Engineer: This site mixes exposed aromatic and proline rings with charged side chains and open backbone. How does a binder cover the greasy parts while giving the polar groups partners? The target is a RimJ/RimL family N-acetyltransferase from Actinomycetes.

Target sequence: MLGRGTQFTTIRVPATAAGPELVLRPWVAEDAAALVDVYRDPAIRHWIRVAVRDVDQAAAWVAAQQEGWRTGERLCFAVLDGTELVACVVLKKPRTRPEVGYWTAAAARGRGVASRAVDALSTWAFATFRATRLELRHQVDNLASCRVAQKTGFDLHSTILAAAPYPLDGHLHVRHAPA

Starting 94-residue minibinder: SELFFNSPDLEDKTPRQLAKMSIEFAESWKSAVEDDEKFKDELKKIEEYLEKLRKAYNEGDYDYFFKVIDEFQEWLRSMDGDKYEEIRKKINSR

Computed backbone of the complex, before any changes:
Amino acid sequence: MLGRGTQFTTIRVPATAAGPELVLRPWVAEDAAALVDVYRDPAIRHWIRVAVRDVDQAAAWVAAQQEGWRTGERLCFAVLDGTELVACVVLKKPRTRPEVGYWTAAAARGRGVASRAVDALSTWAFATFRATRLELRHQVDNLASCRVAQKTGFDLHSTILAAAPYPLDGHLHVRHAPA
Amino acid sequence: SELFFNSPDLEDKTPRQLAKMSIEFAESWKSAVEDDEKFKDELKKIEEYLEKLRKAYNEGDYDYFFKVIDEFQEWLRSMDGDKYEEIRKKINSR
């Protein structure tokens, strides 16, 4: 899946004063163990709601992300600082209604990783798919996601009324392609 | 503490997982009204829906489950607008 050369599959985020180089790449089977460790964090289990309890479940999750790359409908990147898995960013439905999602590993929080990775993914998405806008959604109580949206140019657009399965109202943020 | 866009990717959830999340949705409405006498009639209706949802969930009847959750949401939005907004604000204020 990786390295066939038909899609841009690696995004490098240069080191800055804000932090070291980050690498965004498709998930691979070897990431399964690190993913299990990430899912020990109660916040990840609470917000993501996908159960990854062991290496077999992690491997199945990784395979599903690889399928998303194959179909082109869900482009999910592992975010690395050197060899450390620090985050995940995803571009959903890139050719129809592109939406950015992400999470940050517990040990990597407070280091600007989410904002740097979301910005890099967004820039890549505009260049690669000629999208005119990108969406980002969060529940209203997720203040950190609201701050990441603001830092990365996803301006508040509207309130989404709560509907099952989401218990709270949400915010829709939108980032527009550069002129 | 930078967090987490929570976006459960609903397309990769099983019907059972979606149903469980939807029970939690209905429970949040119950919790918002259960201690307030002015919502006594609403609480009764919510509990009737929750009973149906839990039964369908336990039996694995997800087609019926999702019909009931849609009916529940239609009922919520048919409620008096001031009551609806008051409950919604309670839920969102945690």
């Amino acid at each position: 899946m990786l390295g066939r050369g038909t899609q841009f599959t690696t995004i490098r985020v240069p080191a800055t004063a804000a932090g070291p180089e980050l690498v965004l790449r498709p998930w691979v089977a070897e990431d399964a163990a690190a993913l299990v460790d990430v899912y020990r964090d109660p916040a990840i289990r609470h917000w993501i709601r996908v159960a990854v309890r062991d290496v077999d479940q992690a491997a199945a999750w990784v395979a599903a992300q690889q399928e998303g790359w194959r179909t082109g409908e869900r482009l999910c990147f592992a975010v690395l600082d050197g060899t450390e898995l620090v985050a995940c960013v995803v571009l959903k439905k890139p050719r129809t209604r592109p939406e950015v999602g992400y999470w940050t590993a517990a040990a990597a929080r407070g280091r600007g990783v989410a904002s740097r990775a979301v910005d890099a993914l967004s820039t890549w998405a505009f260049a690669t798919f000629r999208a005119t806008r990108l969406e980002l959604r969060h529940q209203v109580d997720n203040l950190a996601s609201c701050r990441v949206a603001q830092k990365t140019g996803f301006d508040l657009h509207s309130t989404i009324l709560a509907a099952a399965p989401y218990p709270l109202d949400g915010h829709l943020h939108v980032r527009h392609a550069p002129a | 503490s930078e967090l987490f866009f929570n976006s459960p990717d609903l397309e990769d959830k099983t019907p059972r997982q979606l149903a469980k999340m939807s029970i939690e949705f209905a429970e949040s409405w119950k919790s918002a009204v259960e201690d307030d006498e002015k919502f006594k009639d609403e609480l009764k209706k919510i509990e009737e829906y929750l009973e149906k949802l839990r039964k369908a969930y336990n039996e694995g009847d997800y087609d019926y489950f999702f019909k009931v959750i849609d009916e529940f949401q239609e009922w919520l939005r048919s409620m008096d607008g001031d009551k609806y907004e008051e409950i919604r604000k309670k839920i969102n204020s945690r």

Analyst: Every structure and outcome here is computed, not measured. The binder starts with its N-terminal loop along target Trp47, Tyr102 and Trp103, and its helices against the target loop from Leu161 to Asp169. Mutations are always in the binder, and each variant is compared with the incumbent, the best design so far.

Engineer: What about Ser7→Met/Leu10→Lys? Ser7 grazes target Lys92, and Leu10 rests on target Pro165 and Tyr166.

Analyst: Predicted binding is stronger, and both carry forward. Met7 packs against target Arg137, His138 and Tyr166 and pairs its backbone with Arg137, while Lys10 keeps the leucine's contacts. Better filling at position 7 is a plausible reason, though neither mutation appears alone.

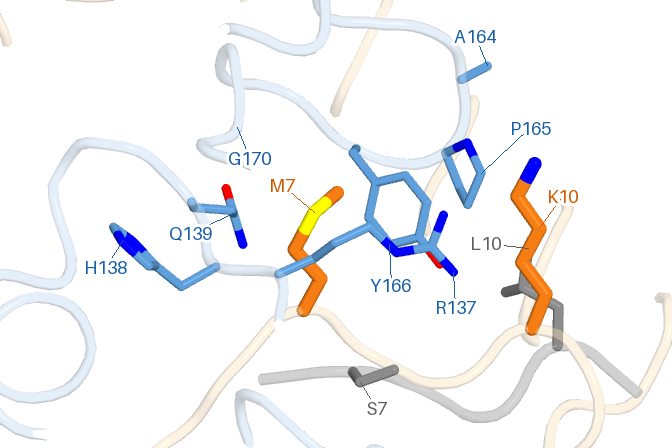
Ser7→Met/Leu10→Lys near target Arg137, His138, Pro165 and Tyr166, with old side chains gray, new ones orange and target residues blue. Only one of the repeated predictions is pictured each time, with dashes for its possible hydrogen bonds; some don't hold up in repeat predictions, and the text doesn't count them.

Engineer: And Ser22→Val/Phe25→Ile? Ser22 brushes target Ala164 and Pro165, and Phe25 covers target Ala162 through Ala164 and Tyr166.

Analyst: It ranks far lower, with no reliable placement on the target. Branched side chains may fit poorly where a small residue and a flat ring sat.

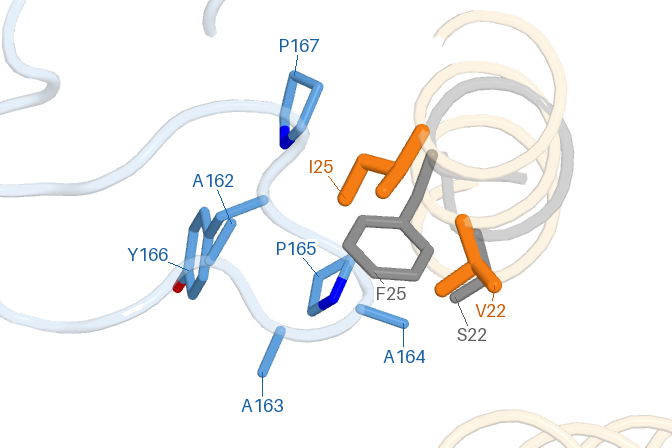
Ser22→Val/Phe25→Ile overlaid on the incumbent's pose, beside target Ala162 through Pro167.

Engineer: Phe4 contacts target Tyr102, Thr104, Ala144 and Val148, and Ser22 lies near the target loop. What does Phe4→Tyr/Ser22→Leu do?

Analyst: Predicted affinity decreases sharply, and the binding mode is uncertain. The added hydroxyl may lack a partner, or leucine may crowd that loop.

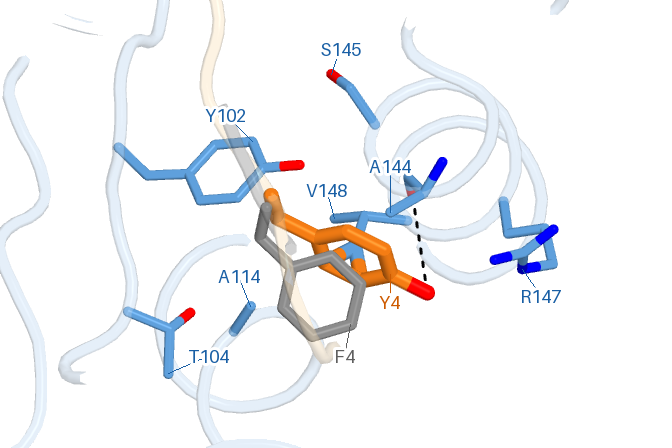
Phe4→Tyr near target Tyr102, Thr104, Ala144 and Val148.

Engineer: How about Glu2→Gln/Phe25→Leu/Asn92→Phe? Glu2 skims target Arg109, Phe25 covers the target's alanines, and Asn92 hydrogen-bonds to target Asp169.

Analyst: It scores far below the incumbent, without a dependable pose. Phenylalanine's side chain cannot replace those hydrogen bonds, and leucine offers less flat surface, so either could contribute.

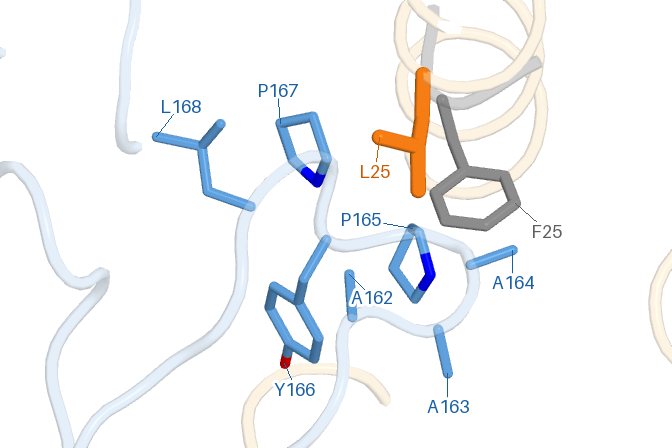
Phe25→Leu overlaid on the incumbent's pose, beside target Ala162 through Leu168.

Engineer: And Pro8→Trp/Asn92→Leu? Pro8 meets target Tyr166 through packing and a backbone hydrogen bond, while Asn92 holds target Asp169.

Analyst: This is expected to be a much weaker binder, again with no clear placement. It may miss proline's rigidity, asparagine's amide or both.

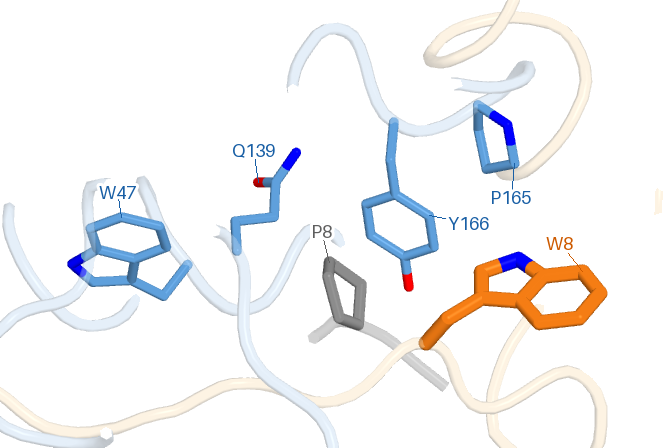
Pro8→Trp near target Trp47, Pro165 and Tyr166.

Engineer: What of Glu2→Asn/Phe5→Tyr/Asp12→Gln/Lys13→Met? On the target, Glu2 skims Arg109, Phe5 contacts Ala43, Ile44, Trp47 and Trp103, Asp12 pairs with Arg74, and Lys13 hydrogen-bonds to Ile48's backbone.

Analyst: Predicted affinity increases greatly, and all four stay. Asn2 remains peripheral, Tyr5 packs on target Trp47, Ile48 and Trp103, and Gln12 lies against target Arg74 while hydrogen-bonding to Gln65. Met13 rests on target Arg49, perhaps suiting it better than a positive lysine. The credit cannot be divided.

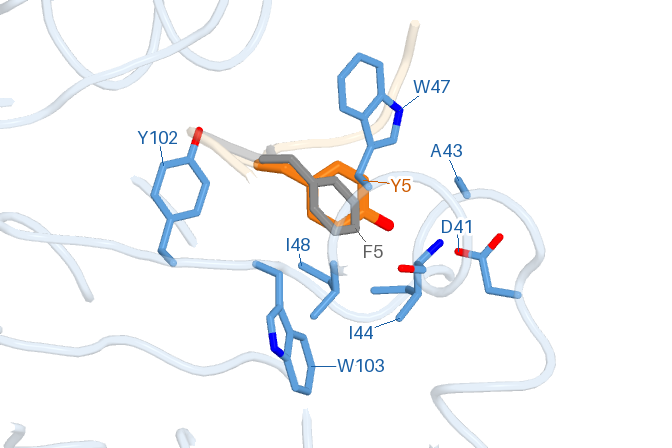
Phe5→Tyr near target Trp47, Ile48 and Trp103.

Engineer: How does Leu3→Phe/Phe25→Gln/Ser28→Glu fare? Leu3 touches target Ala43, Phe25 covers the target's alanines and Pro167, and Ser28 just reaches that proline.

Analyst: It ranks far lower, and the binder shifts. Phe3's backbone bonds to target Asn142 and Ser145, Gln25 bonds to the backbone of target Ala164 and Tyr166, and Glu28 finds no steady partner. The new hydrogen bonds apparently cannot repay the lost packing.

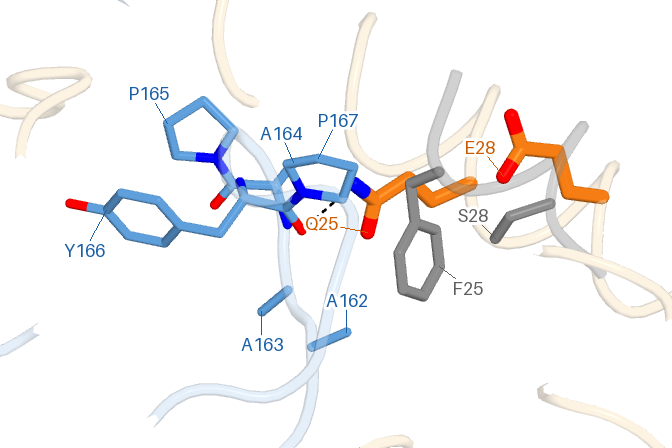
Phe25→Gln/Ser28→Glu beside target Ala162 through Pro167.

Engineer: And Pro8→Leu/Glu11→Asn/Ile69→Tyr/Ile91→Lys? On the target, Pro8 contacts Trp47 and Tyr166, Ile69 touches Ala164, Glu11 grazes Lys92, and Ile91 grazes Pro167 and Leu168.

Analyst: Predicted binding is much weaker, with no convincing pose. A looser loop or crowding at position 69 is possible, but four mutations obscure the cause.

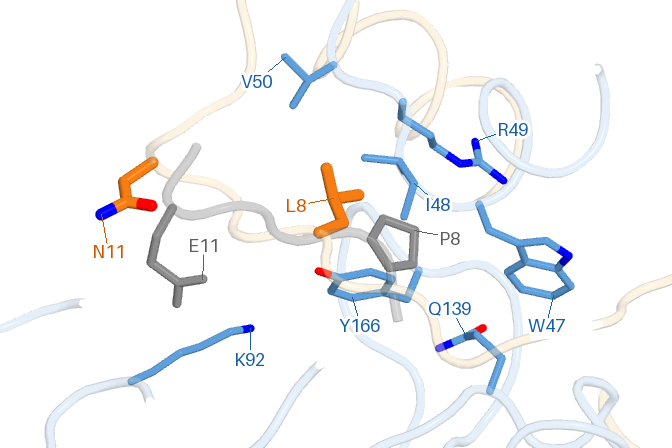
Pro8→Leu/Glu11→Asn near target Trp47, Lys92 and Tyr166.

Engineer: Asp9 forms salt bridges with target Arg74 and Lys92, and Met21 contacts target Arg49, Pro165 and Tyr166. What about Asp9→Tyr/Met21→Val?

Analyst: It scores far below the incumbent. Tyr9 lies instead on target Ile48, Arg49, Pro165 and Tyr166, while Val21 no longer reaches Tyr166. Losing the charge pairs and shortening residue 21 probably outweigh the added packing.

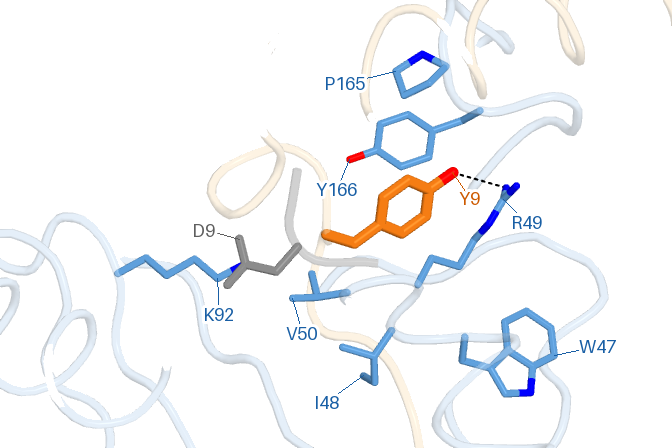
Asp9→Tyr near target Ile48, Arg49, Lys92 and Tyr166.

Engineer: And Leu3→Asn/Met21→Phe/Ile69→Leu? Leu3 sits on target Ala43, Met21 spans target Arg49, Pro165 and Tyr166, and Ile69 meets target Ala164.

Analyst: It ranks higher and becomes the incumbent. Phe21 keeps the methionine's contacts and adds target Pro167, and Leu69 still meets Ala164. Asn3 makes only glancing contacts, while binder Phe4 picks up target Ala43 and Ile44. Aromatic faces pack well on prolines, which may explain part of the gain.

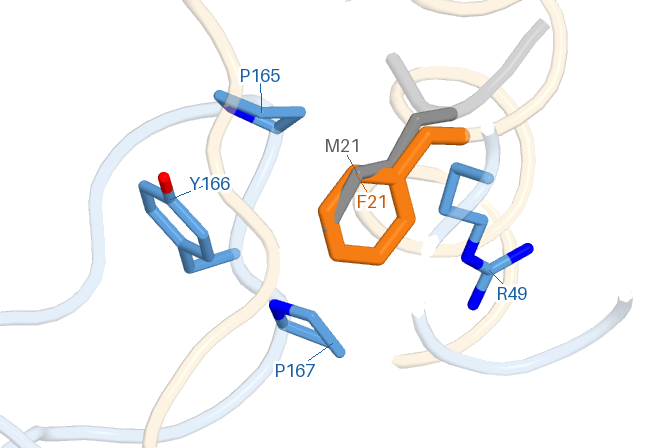
Met21→Phe beside target Arg49, Pro165, Tyr166 and Pro167.

Engineer: What happens with Asp9→Gln/Gln17→Phe/Leu69→Trp? Asp9 holds its salt bridges, Gln17 skims target Arg49 through Ala51, and Leu69 touches target Ala164.

Analyst: Predicted affinity decreases steeply, and placement is unresolved. Glutamine lacks the charge for those bridges, and the two new rings may be too bulky.

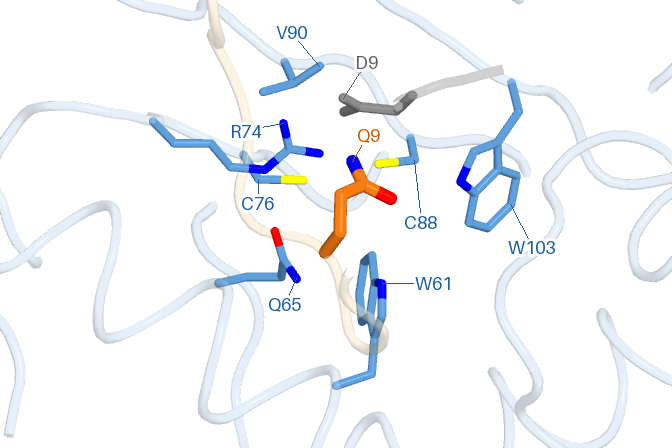
Asp9→Gln overlaid on the incumbent's pose, near target Trp61, Gln65 and Arg74.

Engineer: How about Tyr5→Met/Gln17→Ser/Phe21→Tyr? On the target, Tyr5 contacts Trp47 and Trp103, Gln17 skims Arg49 through Ala51, and Phe21 covers Arg49 and Pro165 through Pro167.

Analyst: This is expected to be a stronger binder, so it takes over. Tyr21 keeps the ring's packing and hydrogen-bonds to target Gln139, while Ser17 stays marginal. Met5 contacts both target tryptophans and Ile48, and binder Phe4 gains Ile48 and Trp103. The extra bond and a more pliable fit may both help.

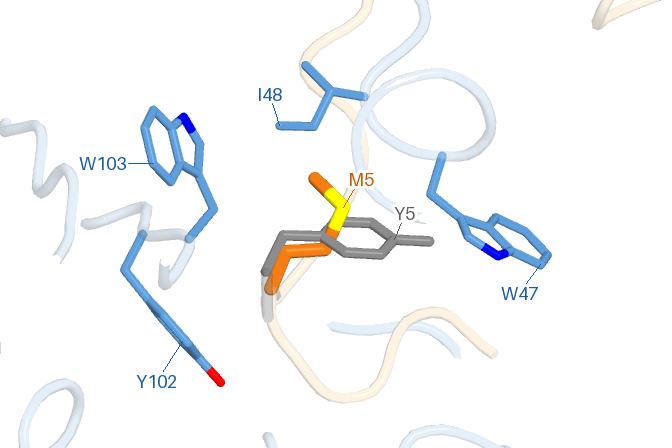
Tyr5→Met near target Trp47, Ile48 and Trp103.

Engineer: And Asp9→Tyr/Tyr21→Val/Phe25→Asn? Asp9 pairs with target Arg74 and Lys92, while the two rings cover the target loop from Ala162 to Pro167.

Analyst: It ranks far lower, with no trustworthy pose. Removing the charge and both rings probably strips away too much support.

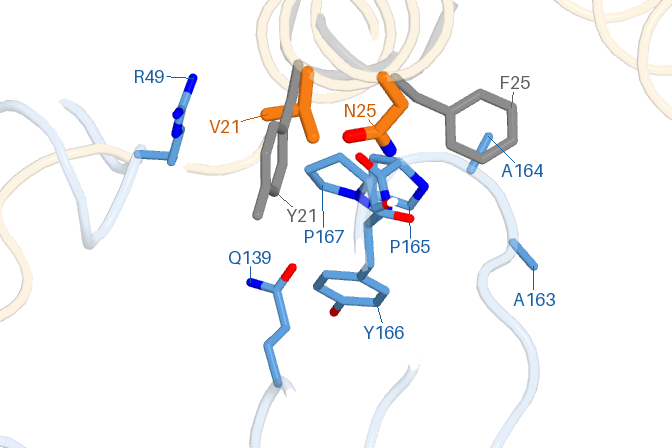
Tyr21→Val/Phe25→Asn overlaid on the incumbent's pose, near target Arg49, Gln139 and Ala163 through Pro167.

Engineer: What about Asp9→Asn/Ser22→Asp/Arg77→Leu? Asp9 makes its salt bridges, Ser22 touches target Pro165, and Arg77 has no steady partner.

Analyst: Predicted binding is far weaker, and the arrangement is uncertain. Asparagine keeps aspartate's size without its charge, while Asp22 could put a charge against a nonpolar ring. Either might be costly.

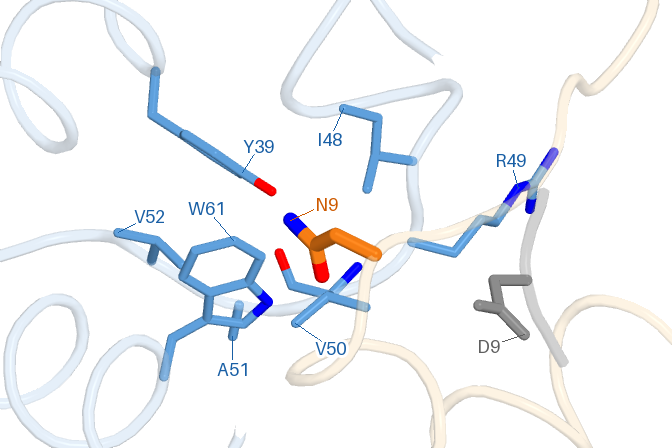
Asp9→Asn overlaid on the incumbent's pose, near target Tyr39, Arg49 and Trp61.

Engineer: And Asn6→Ser/Pro8→Ser? Asn6 packs on target Gly101 and Tyr102 and hydrogen-bonds to Tyr102, Arg137 and Asn142, while Pro8 meets target Tyr166.

Analyst: It scores far below the incumbent. Ser6 merely touches Tyr102, Ser8 hydrogen-bonds to Tyr166 without packing, and binder Phe4 loses its backbone bonds to target Thr104. The original pair seems to hold the loop in register.

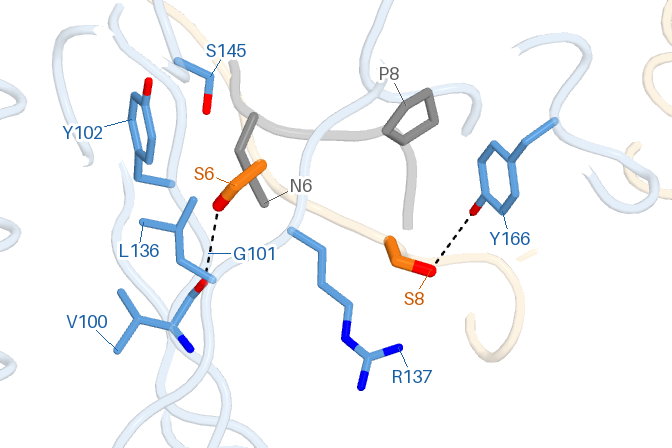
Asn6→Ser/Pro8→Ser near target Gly101, Tyr102, Arg137 and Tyr166.

Engineer: Phe4 and Met5 share target Trp47, Ile48 and Trp103, with Phe4 also reaching Ala43, Ile44 and Arg109. What does Phe4→Trp/Met5→Arg do?

Analyst: Predicted affinity decreases, though less severely. Trp4 leaves the hydrophobic patch and packs on target Arg109 and Ala144. Arg5 keeps both target tryptophans but loses Ile48. The patch seems less well filled.

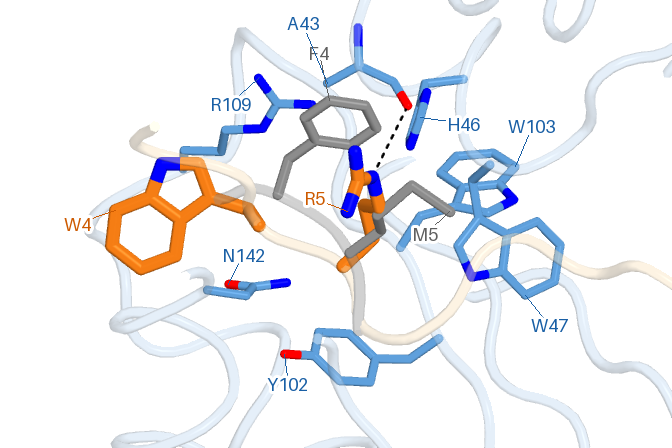
Phe4→Trp/Met5→Arg near target Ala43, Trp47, Trp103 and Arg109.

Engineer: How about Asn2→Thr/Tyr21→Asn? Asn2 contacts target Trp47 and Asn142, and Tyr21 spans target Arg49, Gln139 and Pro165 through Pro167.

Analyst: It ranks far lower, and the pose moves. Thr2 keeps its predecessor's contacts, but Asn21 only grazes target His46 and Pro165, making the lost ring the likelier cause.

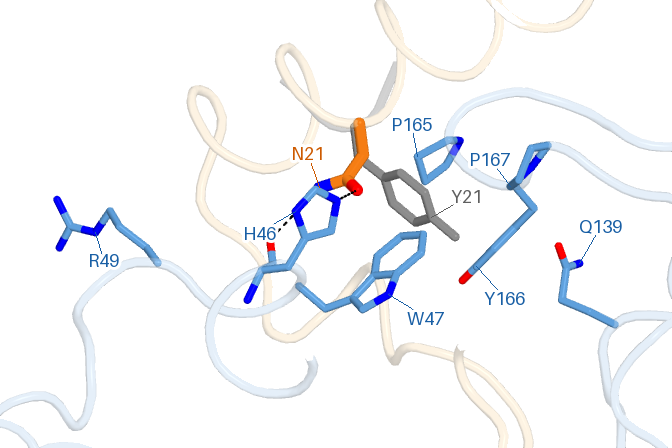
Tyr21→Asn near target Arg49, Gln139, Pro165 and Tyr166.

Engineer: And Ser1→Val/Phe25→Ile/Arg88→Lys? On the target, Ser1 makes a backbone hydrogen bond to Trp47, Phe25 covers Ala162 through Pro165, and Arg88 packs on Leu161 and pairs with Asp169.

Analyst: Expect a much weaker binder, in a shifted position. Val1 only brushes target Asp141, Ile25 slides to target Pro167 and Leu168, and Lys88 has no steady contact. Keeping the positive charge may not replace arginine's reach and flat head.

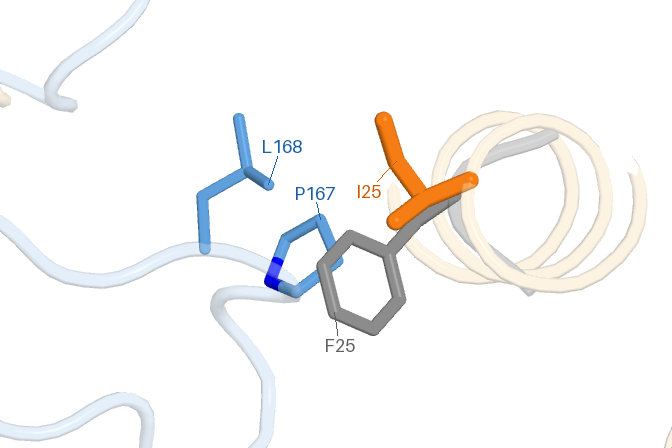
Phe25→Ile near target Pro167 and Leu168, with the earlier binder overlaid on the new pose.

Engineer: Which design is best overall?

Analyst: The incumbent established by Tyr5→Met/Gln17→Ser/Phe21→Tyr. It ranks far above the start, with a confidently predicted interface.

Its sequence: SNNFMNMPDKEQMTPRSLAKYSIEFAESWKSAVEDDEKFKDELKKIEEYLEKLRKAYNEGDYDYFFKVLDEFQEWLRSMDGDKYEEIRKKINSR

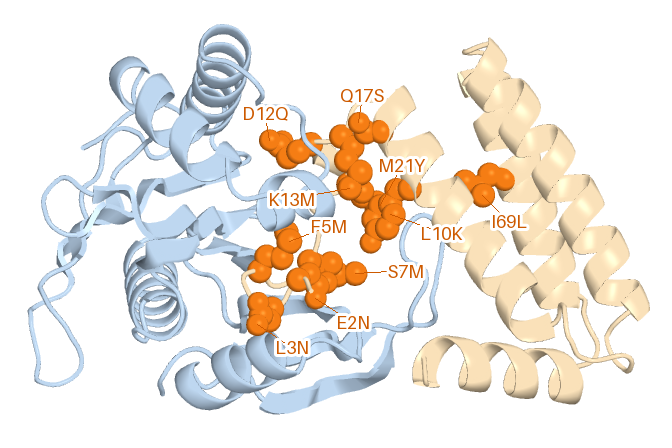
The final complex, with the target pale blue, the binder pale orange and side chains that differ from the start as orange spheres.

Engineer: So what does this target want?

Analyst: The predictions favor hydrophobic binder residues, Phe4 and Met5, on the target's Trp47, Ile48 and Trp103 patch. Beside them they favor Asn6 bonding to target backbone, Met7 against target Arg137 and His138, a rigid Pro8, and a negative Asp9 between target Arg74 and Lys92. Binder Gln12 and Met13 suit the neighboring target arginines.

Along the target's alanine- and proline-rich loop, they favor aromatic rings at binder positions 21 and 25, a small residue at 22 and an aliphatic one at 69, with binder Arg88 and Asn92 holding target Asp169.

They argue against removing those rings, neutralizing position 9, replacing Pro8, enlarging position 4 or making position 92 hydrophobic. Every variant combines mutations, so each single-position preference remains an inference.